Substitutions in an antibody Fv against apoptosis inhibitor 5

The target was apoptosis inhibitor 5 from Pentapetalae, possibly one domain of it, and the binder was an antibody Fv made of a heavy chain (VH) and a light chain (VL). All structures and outcomes described here were computed, not measured. Residues marked VH or VL belong to the binder and all others to the target; numbering runs sequentially along each chain and does not follow an antibody scheme.

Target sequence: MAETSDDSPDVEKLYEYGERLNDAKDKFQHASDYEAILKATEEGSVKVKQLAAQLVPKFFKYFPTLSDRALNRHLELCEDDELGVRVQAIRGLPLLCKENPEHLPRIVDALGLLLLPAGETVERDAVHKALMTLLRRDIKSEFFCDG

Starting design: VH: QVQLVQSGAEVKKPGASVKVSCKASGYSFTKRRISWVRQAPGQGLEWMGVIFNPNLTFYAQKLQGRVTMTTDTSTSTAYMELRSLRSDDTAVYYCARQKINYMGVWGQGTTVTVSS VL: DIQMTQSPSSLSASVGDRVTITCRASEDVSYYLSWYQQKPGKAPKLLIYAASTLKTGVPSRFSGSGSGTDFTLTISSLQPEDFATYYCQQLRPPSTFGQGTKLEIK

The two are predicted to dock like this:
């Protein structure tokens, strides 16, 4: 579990939202917590944005009415000025289309566009790993359908 | 606060070249994706191209062969060079930080006038 | 290259009016569509990105809709500062702008 590092009440609030969502039986009734996480992607510190980059994809499938906003906000994190935020957000991209394959073309397009300028080794590796995850998932789907 | 500051106005003759600079300030220059857009007097915006890194650029088809976009990360500066200038290259030239979904930070513009 | 066609090319309206500007792409651009406002002598200013997402700090009277090939910018109640030229931009490489819509006071 993440440390309660907490220099910041804003980080503590995000942990609370994440814990409530994690523990809830009926997660869709906690849309306000998810909306707060999305808002944090706009205004938060580096630590807040890093945590939000984990939480947004983790709970994405439970909030289809917020999916466009969540996807747009997460793609913003993939282009954040801070390398650590970008890498965390990129690692979460495959999860945004795991249960929602309608987002796959947009996620693949984004990964391709992120790979082109990636100069940092860890960022490039994250993009490559995300693409390989999606390719392996697609290969399994084709094999299953054939077999 | 993030700013892109461009070099000053230029007057050129047909056949010459121009090189416009675009310096990022107010933050660390961590992304090399800079686009260039021009606007002729009384006309609309025309996208010219984008540079991702020294080995990867995309140019508008109309400008292929005449334009070169470069960056210098040590000075946080992007450059656009347009060669073989013609009178219809007279325009304001903008640099902008291009992201996947938008261009949110724009330079102030550089007026380039091409006249005999 | 993908062509972007804006309608109308110019428009006269009064303060308080609702204004709708449309943008059509010659090919599917998914959600890679942004809207800009430009006043004379100034660089364009981003209003809307990803077809419908309002940029932070832009007044809520601006809204965007659409996906694929057909997109709309709406200003729900015009203010005096909204008289400007508006551009759509598709961001699939190579990127292209619409020809612009000049919004003038009636």
């Amino acid at each position: 579990m993440a440390e309660t590092s907490d220099d910041s009440p804003d980080v503590e609030k995000l942990y609370e939202y994440g814990e409530r969502l994690n523990d809830a039986k009926d997660k869709f009734q906690h849309a306000s917590d998810y909306e707060a996480i999305l808002k944090a992607t706009e205004e938060g510190s580096v630590k807040v944005k890093q945590l939000a980059a984990q939480l947004v994809p983790k709970f994405f499938k439970y909030f289809p009415t917020l999916s466009d906003r969540a996807l747009n906000r997460h793609l913003e994190l993939c282009e954040d000025d801070e390398l650590g935020v970008r890498v965390q957000a990129i690692r979460g991209l495959p999860l945004l289309c795991k249960e929602n394959p309608e987002h796959l073309p947009r996620i693949v397009d984004a990964l391709g566009l992120l790979l082109l300028p990636a100069g940092e080794t860890v960022e490039r590796d994250a993009v490559h790993k995300a693409l390989m995850t999606l390719l392996r998932r697609d290969i399994k789907s084709e094999f299953f359908c054939d077999g | 606060q993030v700013q892109l500051v461009q070099s000053g106005a230029e007057v050129k003759k047909p056949g010459a070249s121009v090189k416009v600079s675009c310096k990022a300030s107010g933050y660390s220059f961590t992304k090399r994706r800079i686009s260039w857009v021009r606007q002729a007097p009384g006309q609309g915006l025309e996208w010219m191209g984008v540079i991702f890194n020294p080995n990867l650029t995309f140019y508008a088809q109309k400008l292929q062969g005449r334009v070169t976009m470069t960056t210098d990360t040590s000075t946080s500066t992007a450059y656009m060079e347009l060669r073989s200038l013609r009178s219809d290259d007279t325009a304001v030239y903008y640099c902008a930080r291009q992201k996947i979904n938008y261009m949110g930070v724009w330079g102030q513009g550089t007026t380039v006038t091409v006249s005999s | 290259d993908i062509q972007m066609t804006q309608s109308p090319s110019s428009l006269s309206a009064s303060v308080g009016d609702r204004v709708t500007i449309t943008c059509r792409a010659s090919e599917d651009v998914s959600y890679y569509l942004s809207w800009y406002q430009q006043k004379p002598g100034k660089a364009p200013k981003l209003l809307i990105y990803a077809a419908s997402t309002l940029k932070t700090g832009v007044p809520s009277r601006f809204s965007g809709s659409g996906s694929g090939t057909d997109f709309t910018l709406t200003i729900s109640s015009l203010q005096p500062e909204d008289f400007a030229t508006y551009y759509c931009q598709q961001l699939r490489p190579p990127s292209t702008f619409g020809q612009g819509t000049k919004l003038e006071i009636k």

In its modelled pose, the starting design lay across several target helices and the loop containing P117, A118 and G119. The site mixed acidic residues (E76, E79, D81, D109), basic residues (R73, R86, R106) and a greasy stretch, L113 to L116. In CDR-H1, VH R33 formed a salt bridge with E79 and a hydrogen bond to the backbone of L113, while VH K31 sat near the like-charged R86. In CDR-H2, VH F52 and VH L56 packed on L116. CDR-H3 supplied VH R97, paired with D81, and VH I100, which packed among E79, A110, L113 and L114. From the light chain, VL R92 paired with D109, VL Y49 bonded to R73 and VL T53 bonded to N72.

Trial 1 tested VH R32K in CDR-H1. The arginine had only grazed P117 and G119. By the score, the variant was level with the starting design, which remained the working design. K32 made no steady contact with the target. Two light-chain contacts appeared, from VL Y32 to D109 and from VL K55 to E76, while VH R33 lost its bond to the backbone of L113. The substitution kept the positive charge at a position with little contact, which probably explains the small effect.

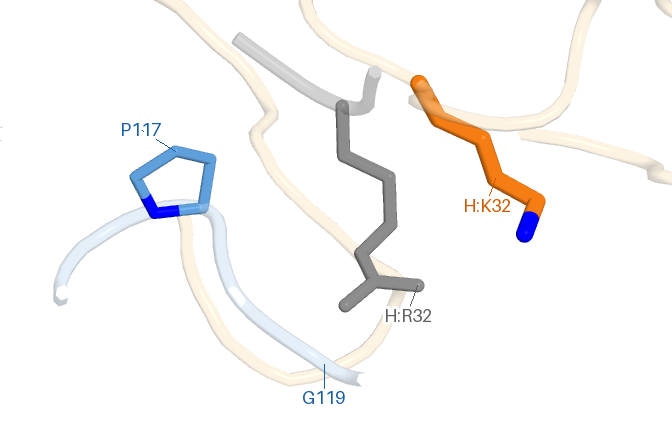
Close-up of VH R32K, with the old side chain in gray, the new one in orange and target residues P117 and G119 in blue. These views use one predicted model apiece and draw its polar contacts as dashes; the description keeps to bonds found in a majority of the models.

Trial 2 tested VL T53E in CDR-L2, where the threonine had a hydrogen bond to N72. The variant was superior by the score and became the working design, so E53 was carried forward. The glutamate kept the bond to N72, packed on N72 and R73, and added a salt bridge with R73. A negative side chain beside a basic residue is a likely reason for the predicted gain.

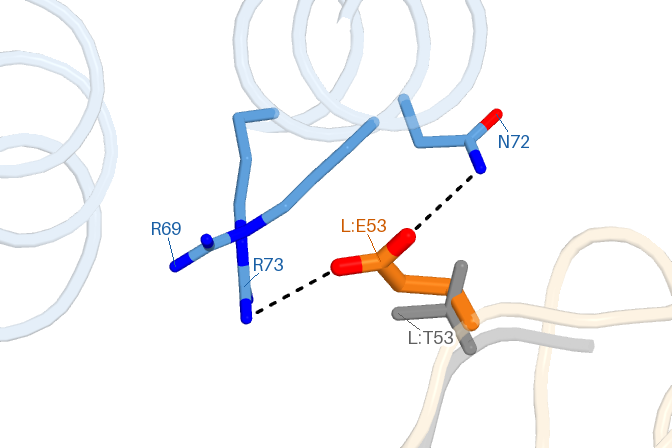
Close-up of VL T53E with target residues R69, N72 and R73.

Trial 3 combined VH Y27K + VH T30Q + VH I100T + VL T56R. Y27 had packed on D81, and T30 had lightly touched E120. I100 had bonded to E79 through its own backbone and packed on E79, L113 and L114. VL T56 had bonded to E42 and packed on E43. The model found the variant neither more nor less likely to bind, and the working design stood. K27 and Q30 made no steady contact. T100 kept the backbone bond, added a side-chain bond to E79 and packed only on L113. R56 kept the packing on E43 but not the bond to E42. Elsewhere, VH K99 gained a salt bridge with E76 and VL E53 stopped packing on R73. Gains and losses may have offset each other, but the four effects cannot be separated.

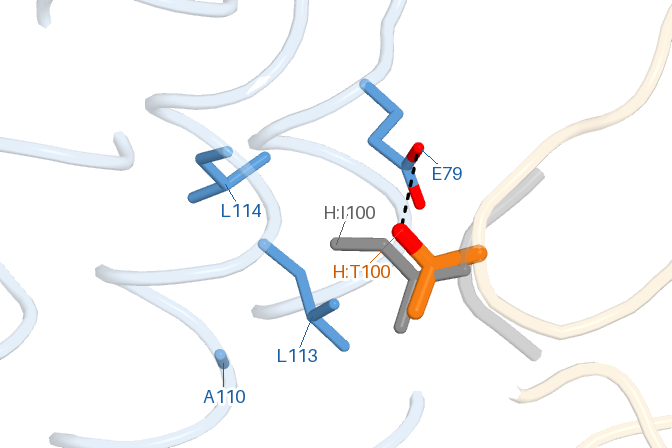
Close-up of VH I100T with target residues E79, A110, L113 and L114.

Trial 4 combined VH N53L + VH R97A + VH K99L + VL S52L. N53 had grazed L116 and P117, R97 had held a salt bridge with D81, K99 had packed on E79, and VL S52 had brushed N72. The combination was inferior by the score and was set aside. L53 still only grazed L116, A97 touched nothing steadily, L99 kept its packing on E79, and VL L52 packed on R69. VL Y31, Y49 and A50 gained contacts with D68, E76 and N72, while VH Y102 no longer packed on E76. Loss of positive charge near D81 and E79 may have contributed, though no single substitution can be blamed.

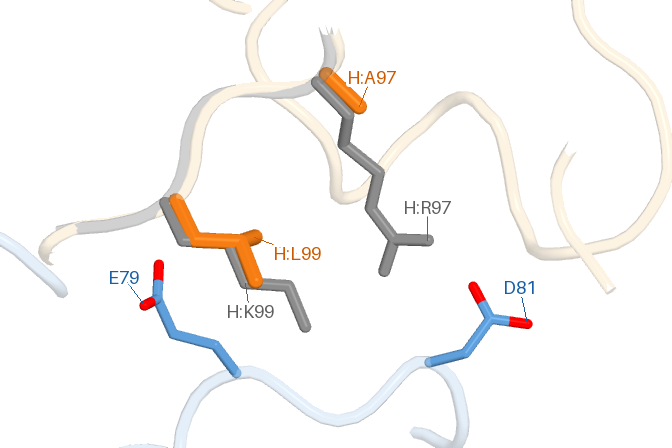
Close-up of VH K99L and VH R97A with target residues E79 and D81.

Trial 5 tested VL Y31V in CDR-L1, where the tyrosine had packed on R106. No clear difference from the working design emerged, and the tyrosine stayed. V31 still packed on R106, so the smaller side chain apparently sufficed for that contact. Around it, VH F52 shifted its packing from P117 to L113, VL Y49 gained a bond to E76, and VL E53 lost its contacts with R73.

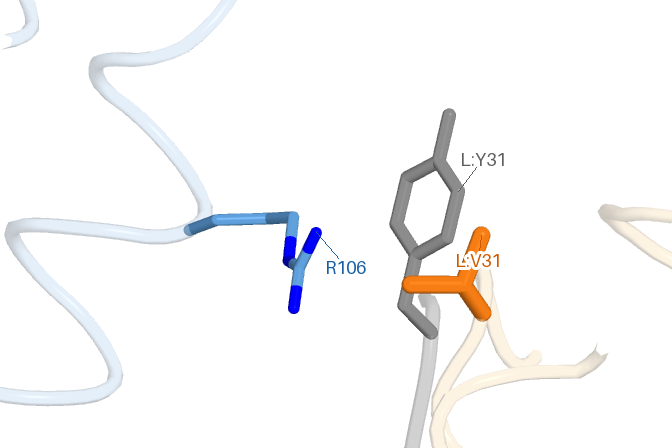
Close-up of VL Y31V with target residue R106.

Trial 6 combined VH T30S + VH K99G + VH N101R + VL E53T. T30 had lightly touched E120, K99 had packed on E79, and N101 had grazed L75. VL E53 had bonded to N72, packed on N72 and R73, and paired with R73. By the model, this variant was less likely to bind, and the working design was retained. S30 grazed P117 and G99 grazed E79. R101 made a full set of new contacts: hydrogen bonds to N72 and its backbone, packing on L75 and a salt bridge with E76. VL T53 kept N72 but lost R73. The result is consistent with trial 2, where threonine at VL 53 also ranked below glutamate, but K99G may have contributed as well. The new arginine contacts evidently did not make up the difference.

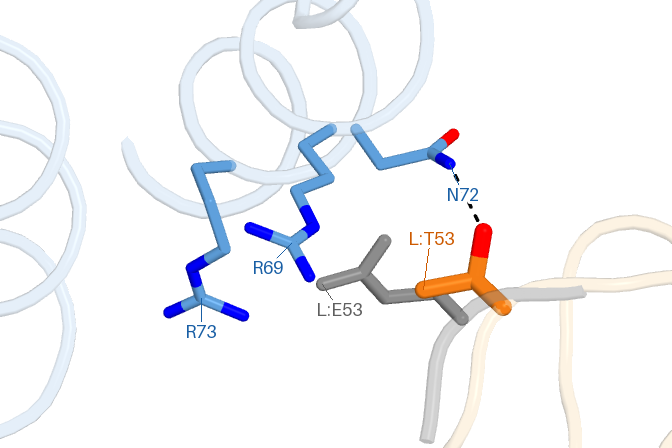
Close-up of VL E53T with target residues R69, N72 and R73.

Trial 7 tested VH Y102K in CDR-H3. The tyrosine had bonded to and packed on E76. The score separated the two designs by no meaningful margin, and Y102 was kept. K102 formed a salt bridge with E76, while VL E53 lost its packing and salt bridge with R73. One favorable contact with E76 had probably been exchanged for another.

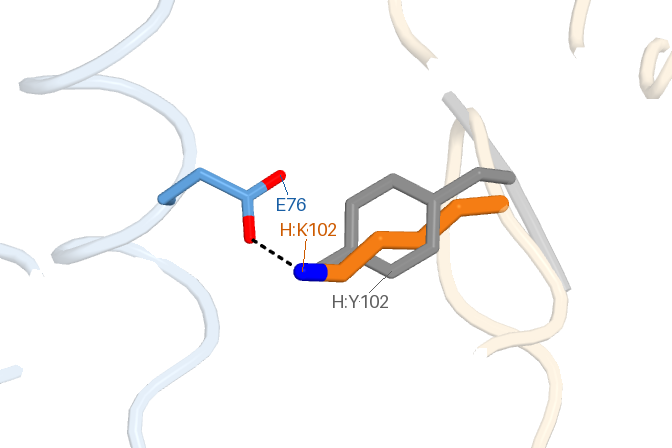
Close-up of VH Y102K with target residue E76.

Trial 8 combined VH F52I + VH R97Y + VH I100Y + VL E53D. F52 had packed on L116 and P117, and R97 had paired with D81. I100 had packed on E79, L113 and L114 beside its backbone bond to E79, and VL E53 had contacted N72 and R73. The variant was far inferior by the score, and nothing was carried forward. I52 packed only on P117 and Y97 had no steady contact. Y100 kept the backbone bond, packed on E79, A110 and L114, and bonded to the backbone of A110. VL D53 held N72 but not R73, and VH R32 gained a salt bridge with D81. Fitting a larger, more polar tyrosine among leucines may have been costly, but the four changes were not tested apart.

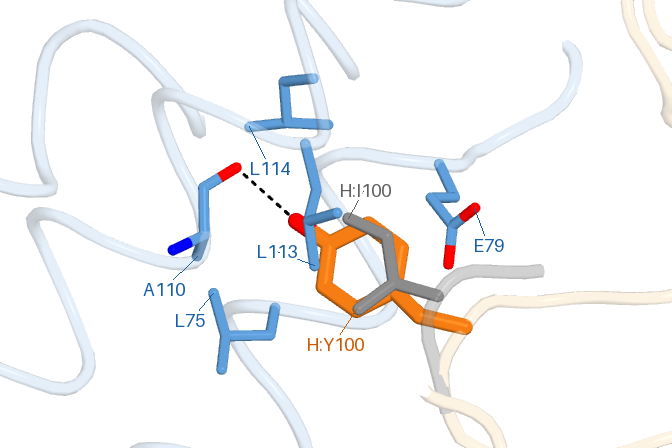
Close-up of VH I100Y with target residues L75, E79, A110, L113 and L114.

Trial 9 tested VH N53G in CDR-H2, where the asparagine had only lightly touched L116 and P117. The variant was about as likely to bind, by the model, and the working design did not change. G53 made no steady contact, and VH K31 began to pack on E120. Removing a side chain that had done little at the interface would be expected to matter little.

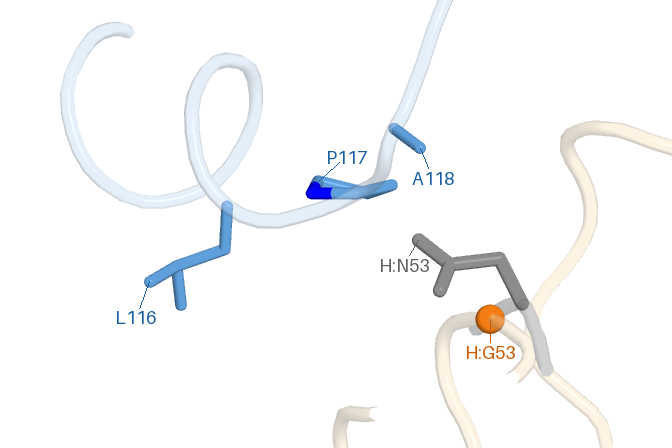
Close-up of VH N53G with target residues L116, P117 and A118.

Trial 10 tested VH K31L in CDR-H1. The lysine had been close to R86, a residue of like charge. Again the two designs were indistinguishable by the score, and K31 remained. L31 made no steady contact, and VL E53 lost its packing on R73. Relief from the like charge may have been too small to register, since leucine found no partner of its own.

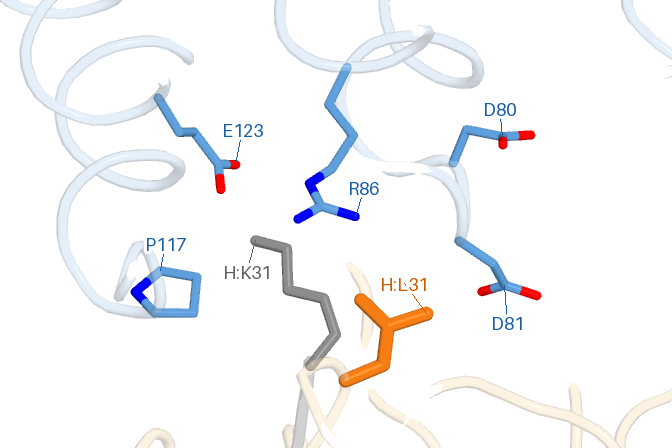
Close-up of VH K31L with target residues D80, D81, R86, P117 and E123.

Trial 11 tested VH F52Y in CDR-H2, where the phenylalanine had packed on L116 and P117. The model gave neither side chain an advantage, so F52 was retained. Y52 packed on the same two residues, as expected of another aromatic ring, and the only other change was the loss of VL E53 packing on R73.

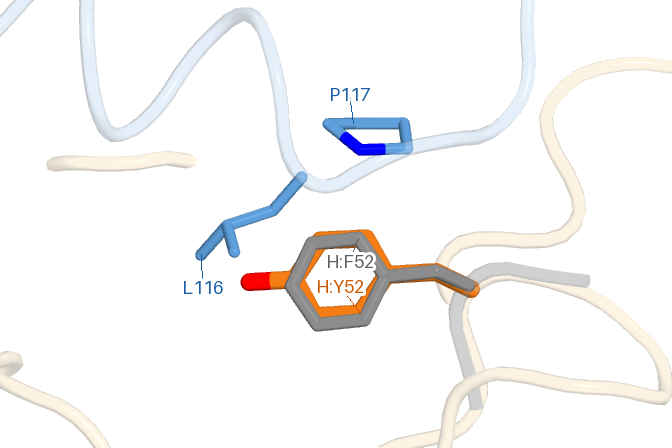
Close-up of VH F52Y with target residues L116 and P117.

Trial 12 tested VH R33M in CDR-H1. The arginine had formed a salt bridge with E79 and packed on P117. The variant was more likely to bind, by the model, and became the working design, with M33 joining VL E53. The methionine gave up the salt bridge but kept the packing on P117. An uncharged, greasy side chain probably suited the nearby proline and leucines better than a charged one.

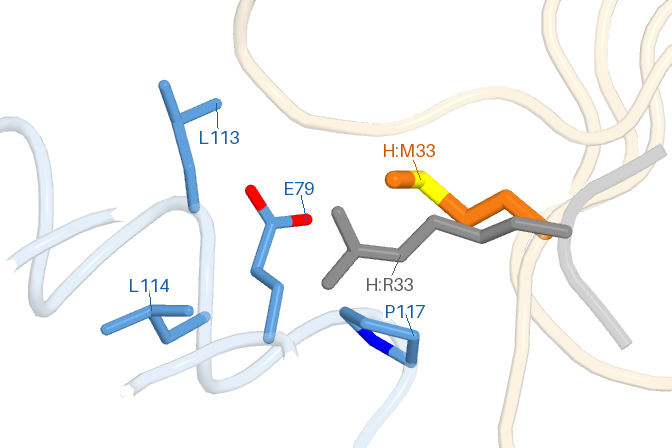
Close-up of VH R33M with target residues E79, L113, L114 and P117.

Trial 13 tested VH F29Y, also in CDR-H1, where the phenylalanine had no steady contact with the target. Scores were again level, and F29 stayed. Y29 made no steady contact either, which fits the flat result; VH I100 gained packing on A110.

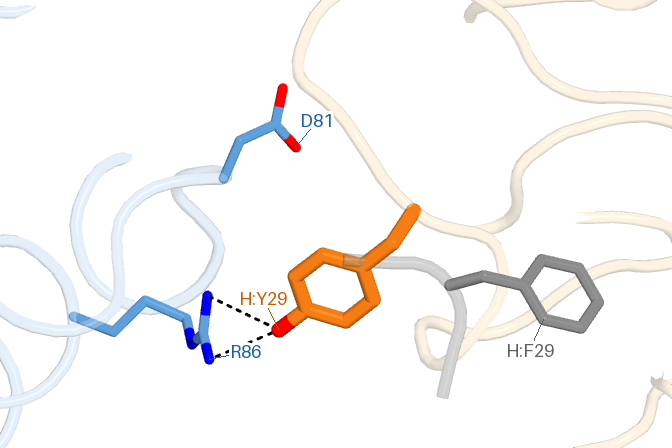
Close-up of VH F29Y with target residues D81 and R86.

Trial 14 tested VH R32W. In the working design the arginine lay near the like-charged R86. The tryptophan variant was no more and no less likely to bind, by the model, and R32 was kept. W32 only grazed P117, and VH Y27 lost its packing on D81. The large aromatic ring had apparently gained too little contact to count.

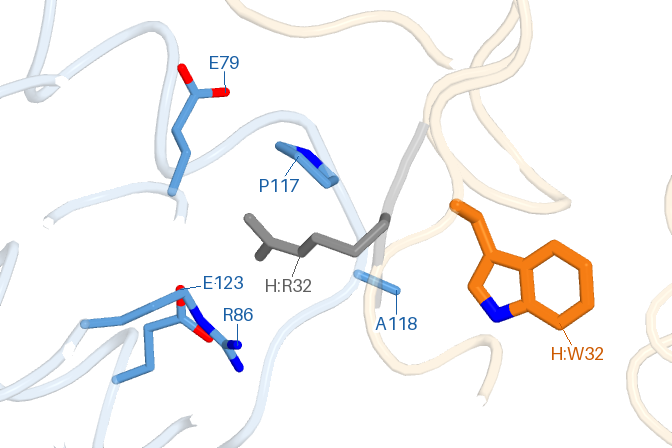
Close-up of VH R32W with target residues E79, R86, P117, A118 and E123.

Trial 15 combined VH F29Y + VH F52R + VH N55D + VH Y102K. F52 had packed on L116, Y102 had bonded to and packed on E76, and F29 and N55 had no steady contact. The combination was superior by the score and became the working design, with all four substitutions carried forward. R52 bonded to the backbone of L115, L116 and A118 and packed on P117, A118 and G119, despite lying near the like-charged R124. K102 formed a salt bridge with E76, while Y29 and D55 touched nothing steadily. VH R32 gained a salt bridge with E79 and a bond to the backbone of P117, and VH M33 added packing on L116. VH N53 lost its bond to the backbone of L116, and VL Y32 lost its contacts with D109. F29Y and Y102K had each made no clear difference alone, so the new R52 contacts are a plausible source of the gain, but F52R was never tested by itself.

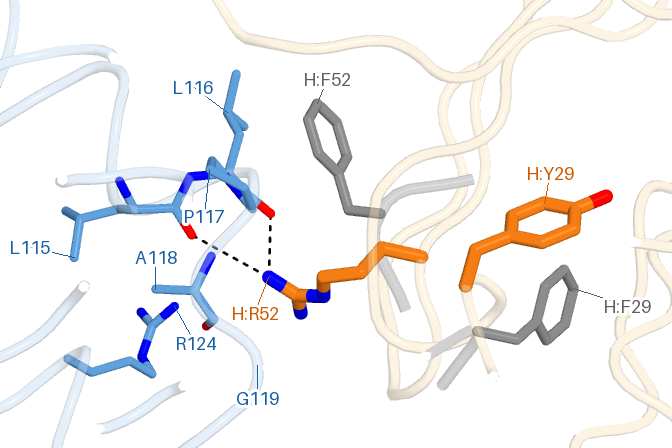
Close-up of VH F52R and VH F29Y, with the old binder laid onto the new pose and target residues L115, L116, P117, A118, G119 and R124.

The design from trial 15 was the best overall and was far superior to the starting design by the score. It differed by VL T53E and by VH F29Y, R33M, F52R, N55D and Y102K.

Final design: VH: QVQLVQSGAEVKKPGASVKVSCKASGYSYTKRMISWVRQAPGQGLEWMGVIRNPDLTFYAQKLQGRVTMTTDTSTSTAYMELRSLRSDDTAVYYCARQKINKMGVWGQGTTVTVSS VL: DIQMTQSPSSLSASVGDRVTITCRASEDVSYYLSWYQQKPGKAPKLLIYAASELKTGVPSRFSGSGSGTDFTLTISSLQPEDFATYYCQQLRPPSTFGQGTKLEIK

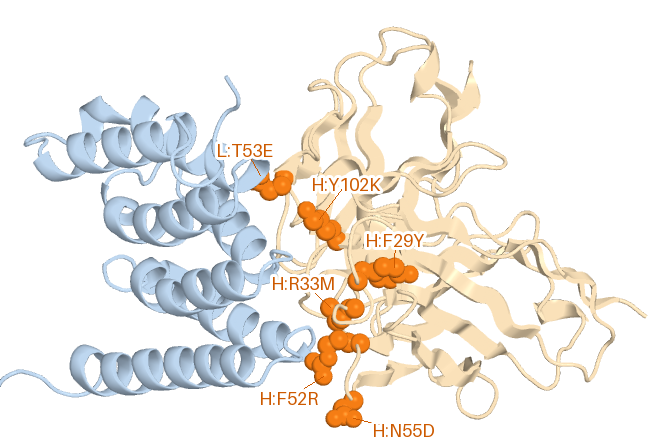
The whole final complex, with the target in pale blue, the binder in pale orange and the side chains that differ from the start as orange spheres.

Taken together, the predictions favored a binder that matched both the charged and the greasy parts of this site. At VL 53 they favored glutamate over threonine. Its salt bridge with R73 came and went between models and was absent from the final one, where the contact with N72 remained, so that explanation is tentative. At VH 33 they favored an uncharged, greasy side chain against L116 and P117. At VH 52, aromatic residues served equally well, and arginine reaching the backbone of the 115 to 118 stretch looked promising, though only in combination.

In CDR-H3, the predictions gave reason to keep VH R97 opposite D81 and VH K99 against E79, since every combination that replaced either one fell behind. VH I100 suited the leucines; threonine was tolerated in a combination, whereas tyrosine appeared in the combination that fell furthest. VH 102 needed a partner for E76, and tyrosine and lysine both provided one. VL R92 opposite D109 persisted in the final model but was never varied.

Positions VH 29, 31 and 32 and VL 31 tolerated the single changes tried, as did VH 53 when cut back to glycine, so they offered little leverage alone. What the predictions advised against was removing positive charge opposite the acidic residues, crowding the leucine pocket with a bulky polar ring, and assuming that more contacts mean a better design: the arginine at VH 101 gained many in a combination that still ranked lower.